The starting design is a nanobody set against the beta-subunit of a bacterial aniline dioxygenase. Residues are numbered sequentially along each chain, not by an antibody convention.

Here is the target: MNNNKDLSIKIVDPSAVNLAYYQEIKQYSDYFWNLSNLGEPALDHKINMFLTKEARLLDQQCFDEWLTLFLEDGCYWIPGSMPAASPASEATYEFHDIRRLKDRIVRLQTGFAYSQIPVSKTNRILGAPEVWAVPGSSEGFLVRTSFIVFESRDGKSQVLSGWYGYVIIKDNDELKIKMKQINLNDCLSPQGNNSFFL

And here is the starting nanobody: QVQLVESGGGLVQAGGSLRLSCAASRSISSFNIMGWYRQAPGKQRELVADILRNGNPYYADSVKGRFTIARDNAKNTAYLQMNSLKPEDTAVYYCNAFRSGGSIGSLWGQGTQVTVSS

Computed backbone of the complex, before any changes:
């Protein structure tokens, strides 16, 4: 029992996801925390080029195209603990399915036009990715890479760092994101800013 | 190419019902997400409800239990059934559809006025 906290399960979007979905995503996260061997280098350029494309789309604010990299049942997850608790737990900083990501993109785009809010400019640097097969899958890959994101807005700058844990699925000869997990090194404050994506 | 046209708005007394329709000029099965936003004067446009291709809906807290969204891919149409309307629901309602193939991004309808009088 968390003292003085609501014990109810946090359901971010009950109409889009259910308990079985959260359990599936938690299992993917658990794979990253139970790996005992080094992953293979991403010798196939497709993984490297995919991650490079995702980073560039985000840094160029091409958010609509970035969203197309996700499966329809894909998710974006910033856990608040290491190892990550269930996405439904109160420890989660952010958990968005594709519809919540799309709504956040719409709010960002309409907010810029309506209020002329300063735009966040980001540059992201990725480490060399490691790759494993998803257990029991011929088309799923676990992909881990370090990141540094430099963000500047209205004359102020910050640096965020950590590692990404992806589940990437080969879908009709294209790569798609099933899960993007953002594991921040500095978990001292939640990221509540809707001006950019990690 | 694809055009979205809203219909079904109008003036209604509090407690009443309206059904909005959004007709797409082509099959909406190509849209990943379809739904409605609303904008009251002086406020930012806000999500009301959306629905994934597989039929899973989402509702904003302010409309849960009162509004129902559905899509009919055979008719290229999405619907928003709005029951138990309140004056706070007064806004222009915009159909929105997102697609990840062809012309990527959001498509918007022209909007339909919903006015709820006390």
């Amino acid at each position: 029992m968390n003292n003085n906290k609501d014990l109810s399960i946090k359901i971010v979007d009950p109409s889009a996801v259910n308990l079985a979905y959260y359990q599936e995503i938690k299992q993917y996260s658990d794979y990253f925390w139970n790996l005992s061997n080094l992953g293979e280098p991403a010798l196939d350029h497709k993984i490297n080029m995919f991650l490079t494309k995702e980073a560039r789309l985000l840094d160029q604010q091409c958010f609509d195209e970035w969203l197309t990299l996700f499966l329809e049942d894909g998710c974006y997850w910033i856990p608040g603990s290491m190892p990550a608790a269930s996405p439904a737990s109160e420890a989660t900083y952010e958990f968005h399915d594709i519809r919540r990501l799309k709504d956040r993109i719409v709010r960002l785009q309409t907010g810029f036009a309506y209020s002329q809010i300063p735009v966040s400019k980001t540059n992201r640097i990725l480490g060399a990715p490691e790759v494993w097969a998803v257990p029991g899958s011929s088309e799923g890959f676990l992909v881990r890479t370090s990141f540094i994101v430099f963000e500047s807005r209205d004359g102020k700058s910050q640096v965020l760092s950590g590692w990404y844990g992806y589940v990437i699925i080969k879908d009709n000869d294209e790569l798609k994101i099933k899960m993007k997990q953002i594991n921040l090194n500095d978990c001292l404050s939640p990221q509540g800013n809707n001006s950019f994506f990690l | 190419q694809v055009q979205l046209v809203e219909s079904g708005g109008g003036l209604v007394q509090a407690g009443g019902s309206l059904r909005l329709s959004c007709a797409a000029s082509r099959s909406i099965s190509s849209f990943n997400i379809m739904g409605w936003y609303r904008q009251a004067p002086g406020k930012q446009r806000e999500l009301v409800a959306d629905i994934l291709r597989n039929g899973n809906p989402y509702y904003a807290d302010s409309v849960k239990g009162r509004f129902t969204i559905a899509r009919d891919n055979a008719k290229n149409t999405a619907y928003l059934q709005m029951n138990s309307l309140k004056p706070e629901d007064t806004a222009v309602y915009y159909c929105n559809a997102f697609r990840s193939g062809g012309s990527i991004g959001s498509l918007w309808g022209q909007g339909t006025q919903v006015t709820v009088s006390s």

The nanobody lies along a target helix bearing Ile98, Arg99, Lys102, Asp103 and Val106, touching it with framework residues as well as loops. Its CDR2 gathers around the target's Arg99, while CDR3 reaches a neighboring helix at Asp64, Leu67 and Thr68. Every structure and effect we discuss is computed, plausible but untested by experiment. Mutations are always in the binder, and each candidate is compared with the baseline, the best design so far.

We begin with N32F+S106N. The binder's Asn32, in CDR1, only grazes the target's Glu72, and its Ser106, in CDR3, brushes Asp64, Lys102 and Val106. The bottom line is improved predicted binding, so this becomes the baseline. The pose shifts: Phe32 rests on Glu72 and Ile98, while Asn106 hydrogen-bonds to Asp64 and lies against Lys102. Larger side chains seem to turn glancing contacts into firm ones, though we cannot divide the credit.

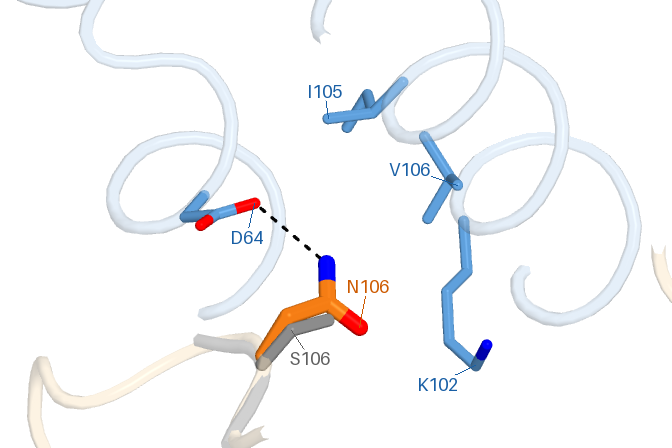
S106N near target Asp64, Lys102 and Val106, with the old binder laid onto the new pose, the old side chain gray, the new one orange and target residues blue. Only one of the repeated predictions is pictured each time, with dashes for its possible hydrogen bonds; a bond that most other predictions lack is treated as absent in the text.

Next is N56K+P57L, in CDR2. The backbone of Asn56 hydrogen-bonds to the target's Arg99, which Pro57 hardly reaches. This binder is predicted to be a much weaker hit than the baseline. The model cannot place it reliably, so there are no new contacts to read. Lysine may be repelled by Arg99, or losing proline may loosen the loop.

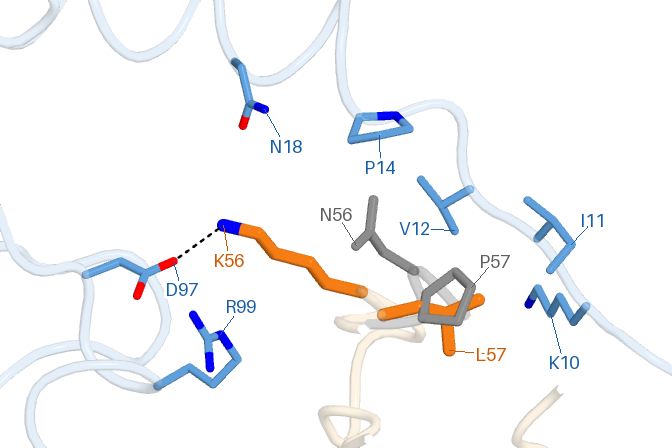
N56K+P57L with target Pro14, Asp97 and Arg99.

Now consider Y58N+F98M. Tyr58, in CDR2, leans on the target's Arg99, and Phe98, in CDR3, sits among Leu67, Ile98 and Lys102. Predicted binding is greatly diminished, and no trustworthy pose emerges. Both mutations remove an aromatic ring, and the lost packing at either site could be responsible.

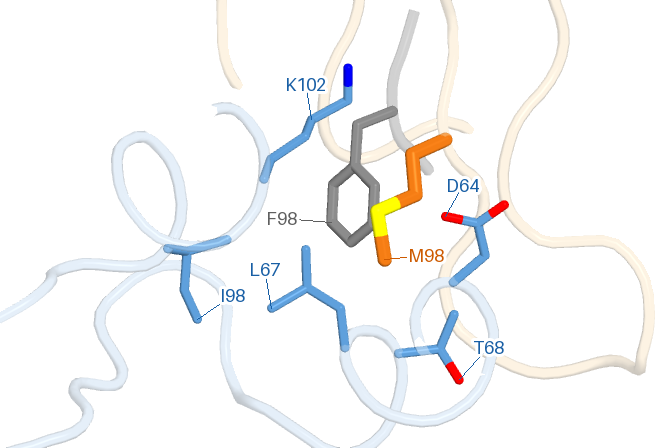
F98M with target Leu67, Ile98 and Lys102.

F32L+F98P replaces the ring resting on the target's Glu72 and Ile98, along with the ring among Leu67, Ile98 and Lys102. The model expects binding to fall steeply, and again finds no dependable placement. Proline offers less surface and constrains the backbone, which could disturb CDR3, but the leucine may contribute too.

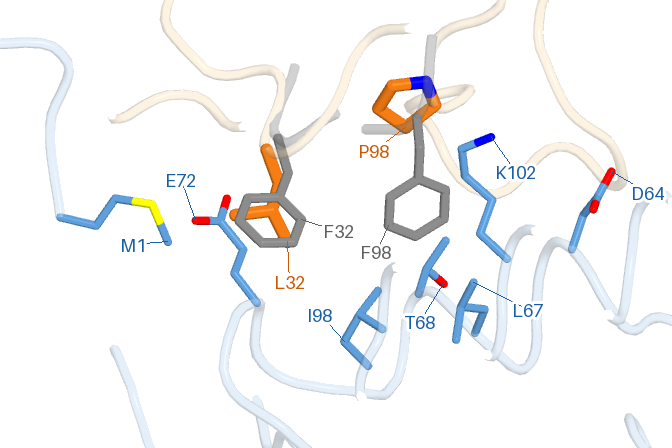
F32L+F98P laid onto the earlier design's pose, with target Leu67, Glu72, Ile98 and Lys102.

In F32N+S103N, Phe32, which contacts the target's Glu72 and Ile98, reverts to asparagine, and CDR3's Ser103, which skims Glu65, also changes. As far as predicted binding goes, the pair is detrimental. In a shifted pose, Asn32 hydrogen-bonds to Glu72, while Asn103 finds no lasting partner. That bond may not repay the lost packing.

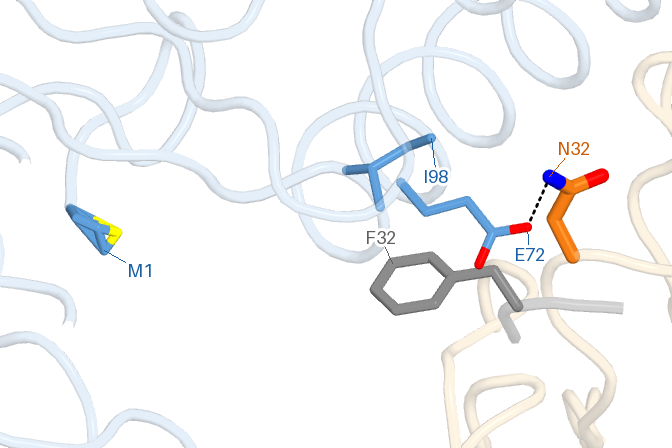
F32N with target Glu72 and Ile98.

Y58R changes only the tyrosine leaning on the target's Arg99. The computed outcome is a more stable complex, and we carry it forward. Arg58 still lies against Arg99, despite their like charges, and adds a salt bridge to the target's Asp103. Arginine's flat tip can stack much as a ring does, so it probably preserves the packing while gaining an acidic partner. The pose also shifts, bringing the binder's Phe32 onto Pro14 and its Ser100 to the backbone of Phe70.

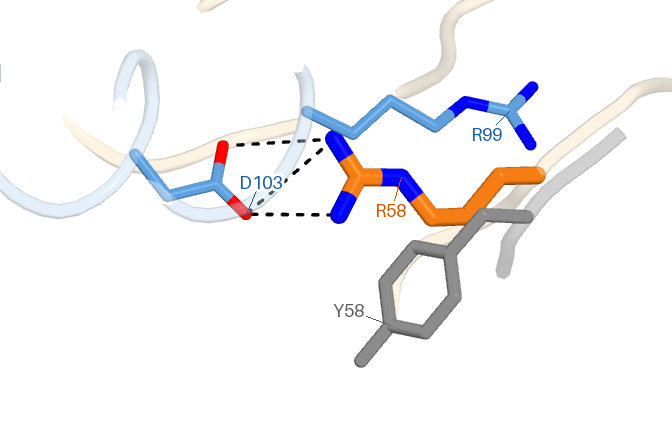
Y58R with target Arg99 and Asp103.

We turn to L52R+S100K. Leu52, in CDR2, touches the target's Ser15 and Arg99. Ser100, in CDR3, hydrogen-bonds to Lys176 and the Phe70 backbone, and nestles against Leu71. The bottom line is far poorer predicted binding. The pose moves, and Arg52 gains a salt bridge to Asp97 but sits close to Arg99. Lys100 keeps the Phe70 bond, yet now faces Lys176 with a like charge. Repulsion may outweigh the gains, as may the loss of a backbone hydrogen bond between the binder's Gly101 and the target's Thr68.

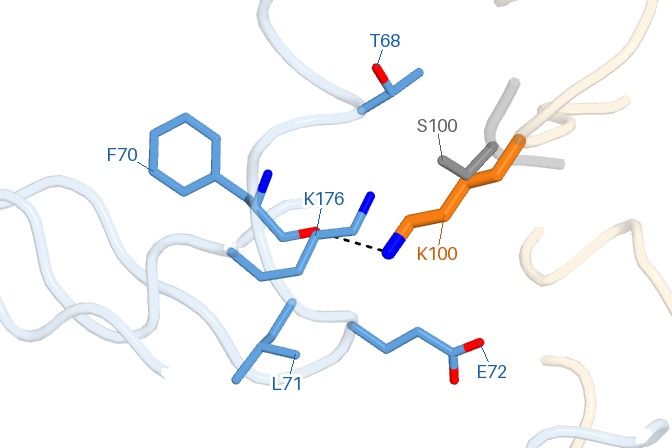
S100K with target Phe70, Leu71 and Lys176, the old binder laid onto the new pose.

F32N+S100L alters Phe32, now against the target's Pro14 and Glu72, and the serine bonded to Phe70 and Lys176. We get a much weaker predicted hit than the baseline. Asn32 hydrogen-bonds to Glu72, and Leu100 rests on that same glutamate. Leucine has no hydroxyl, and serine's hydrogen bonds disappear. The binder's Phe98 also leaves Thr68 and Ile98, suggesting that CDR3 is less well seated.

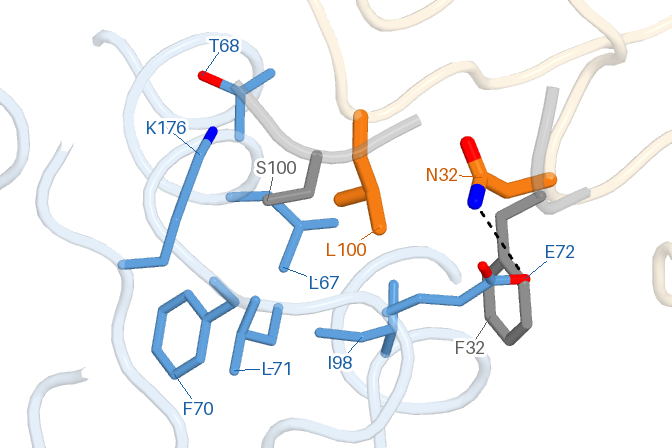
F32N+S100L with target Phe70, Glu72 and Lys176.

Here is F32L+R53N. Phe32 contacts the target's Pro14 and Glu72, and Arg53, in CDR2, forms a salt bridge with Glu72. Expected binding is sharply diminished, with no credible pose to inspect. Both mutations alter partners of the same glutamate, so their costs may add up.

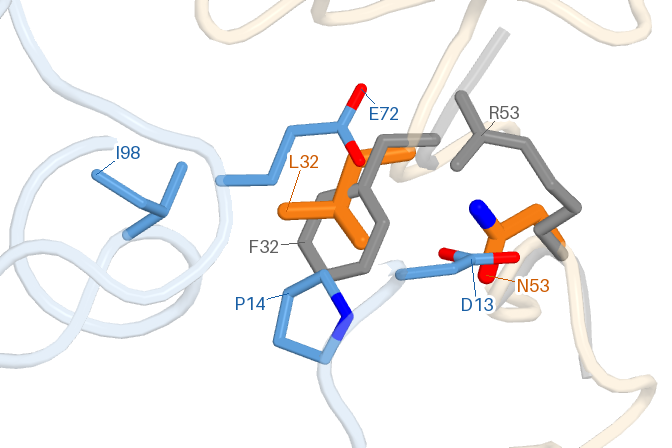
F32L+R53N laid onto the earlier design's pose, with target Pro14 and Glu72.

R53N alone lets us isolate the arginine paired with the target's Glu72. The model expects binding to fall. Asn53, shorter and neutral, scarcely reaches the glutamate, and the binder's Phe32 slips off Pro14. The salt bridge appears to matter, and the milder drop suggests that F32L contributes to the previous result.

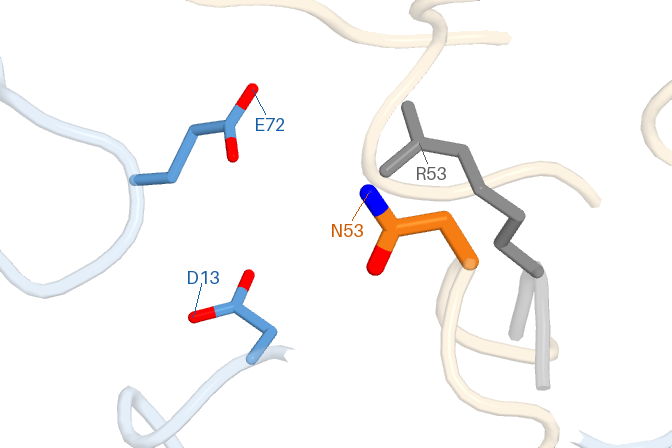
R53N with target Asp13 and Glu72.

R53H puts histidine in place of that same partner of the target's Glu72. For predicted binding, this is detrimental. His53 makes no persistent contact, and Phe32 again leaves the target's Pro14. Histidine is short and mostly uncharged at neutral pH, so both replacements point to a need for reach and positive charge.

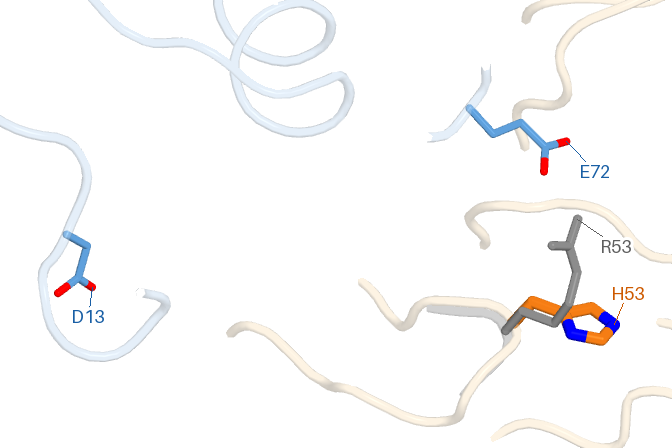
R53H with target Asp13 and Glu72.

I51F changes a CDR2 residue that only brushes the target's Arg99. The predicted outcome is a less stable complex. Phe51 makes equally little contact, so its own interactions do not explain the result. The pose shifts, however: the binder's Ser100 loses Phe70 and Leu71, and its Asp50 approaches the like-charged Asp103 of the target. The bulkier ring may act indirectly, by reshaping the nanobody.

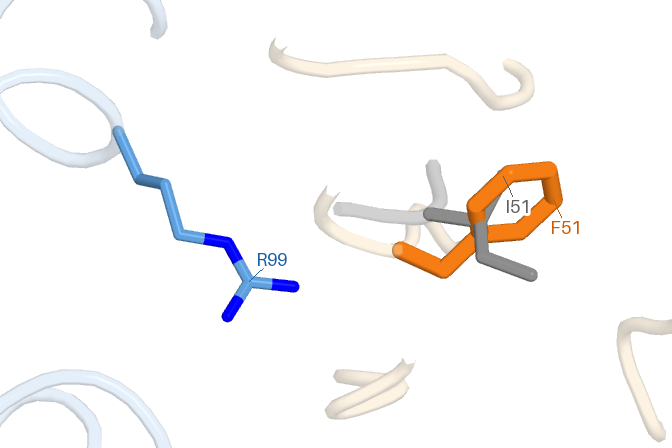
I51F with target Arg99.

Next comes F32D+S100V. Phe32 lies on the target's Pro14 and Glu72, and Ser100 engages Phe70, Leu71 and Lys176. The bottom line is much poorer predicted binding, without a reliable pose. Aspartate would bring negative charge near Glu72, and valine lacks serine's hydroxyl; either could be costly.

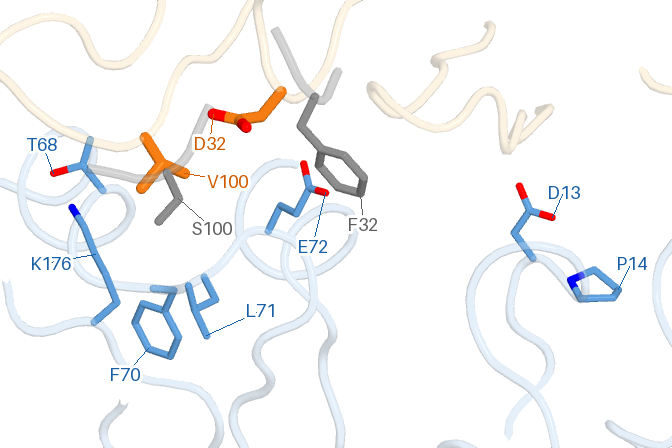
F32D+S100V with target Glu72, Phe70 and Lys176.

N96Y+S100L changes CDR3's Asn96, which hydrogen-bonds to the target's Lys102, and the serine bonded to Phe70 and Lys176. The computed result is a far weaker hit than the baseline. Tyr96 merely leans on Lys102, Leu100 lies against Thr68 and Glu72, and the binder's Ile33 loses Arg99 and Lys102. Trading hydrogen bonds for bulk seems a poor exchange here.

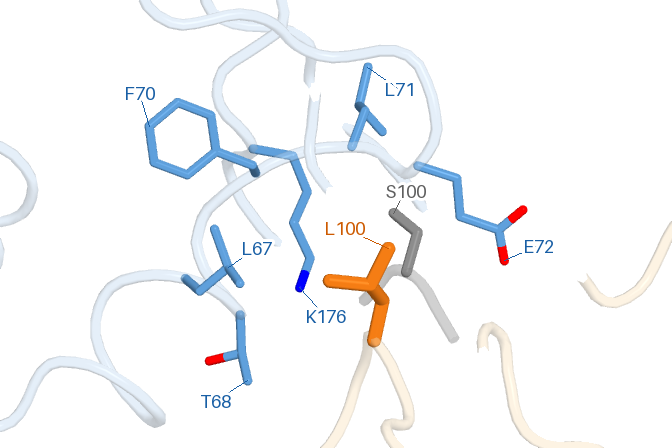
S100L with target Thr68, Phe70, Glu72 and Lys176.

Now take F32K+F98W. Phe32 touches the target's Pro14 and Glu72, while Phe98 sits against Leu67, Thr68 and Ile98. Predicted binding is enhanced, and both mutations are kept. Lys32 rests on Glu72, a plausible match of charges, although no salt bridge appears. Trp98 spans Leu67, Ile98 and Glu72, and its larger ring may fill this partly hydrophobic patch better. Neither mutation is tested alone, so the gain belongs to the pair.

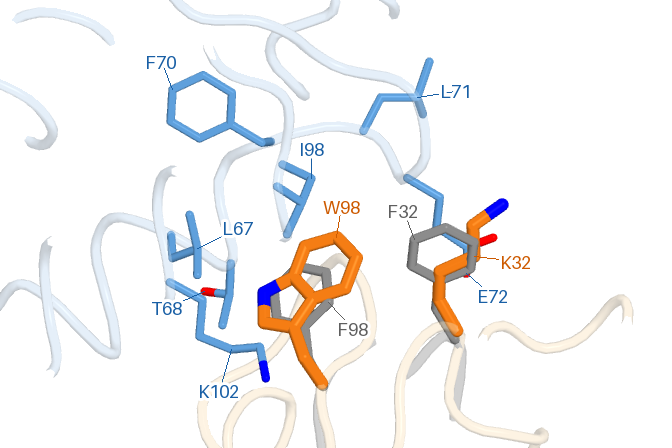
F32K+F98W with target Leu67, Glu72 and Ile98.

That makes the overall best design N32K+Y58R+F98W+S106N relative to the start. It is predicted to bind far better than the starting nanobody, with a confidently modelled interface.

Its sequence is: QVQLVESGGGLVQAGGSLRLSCAASRSISSFKIMGWYRQAPGKQRELVADILRNGNPRYADSVKGRFTIARDNAKNTAYLQMNSLKPEDTAVYYCNAWRSGGSIGNLWGQGTQVTVSS

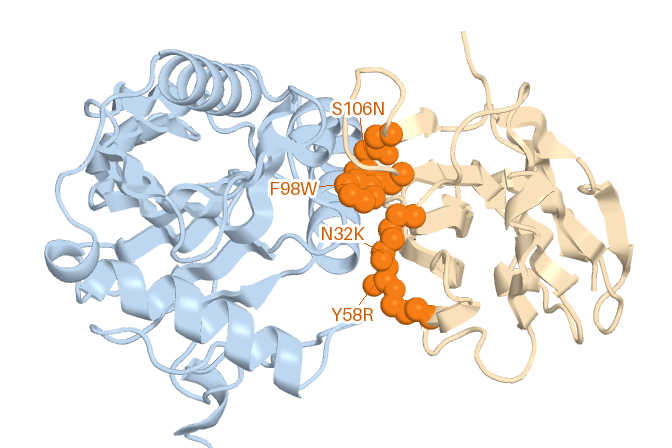
The whole final complex, with the target pale blue, the binder pale orange and side chains that differ from the start as orange spheres.

So what does this target want? The predictions favor long, positive binder side chains facing its acids: Arg53 for Glu72 and Arg58 for Asp103. These have the clearest support, from single mutations. Evidence from paired mutations favors a large aromatic at binder position 98, against Leu67 and Ile98, and lysine or phenylalanine at 32, beside Glu72. It also favors compact hydrogen-bonding residues in CDR3: Asn96 for the target's Lys102, Ser100 for the Phe70 backbone and Asn106 for Asp64.

Around them, the binder's Ile33, Asp50, Leu52 and Asn56 hold the target's Arg99, while framework residues Tyr37, Arg45 and Trp108 cover its Val106. The predictions argue against shorter, neutral residues at binder position 53 and a bulky ring at 51. More tentatively, they discourage an acid at 32, loss of the ring at 98, replacement of Ser100, and added positive charge near the target's Arg99 or Lys176, with Arg58 the exception that both stacks and reaches Asp103.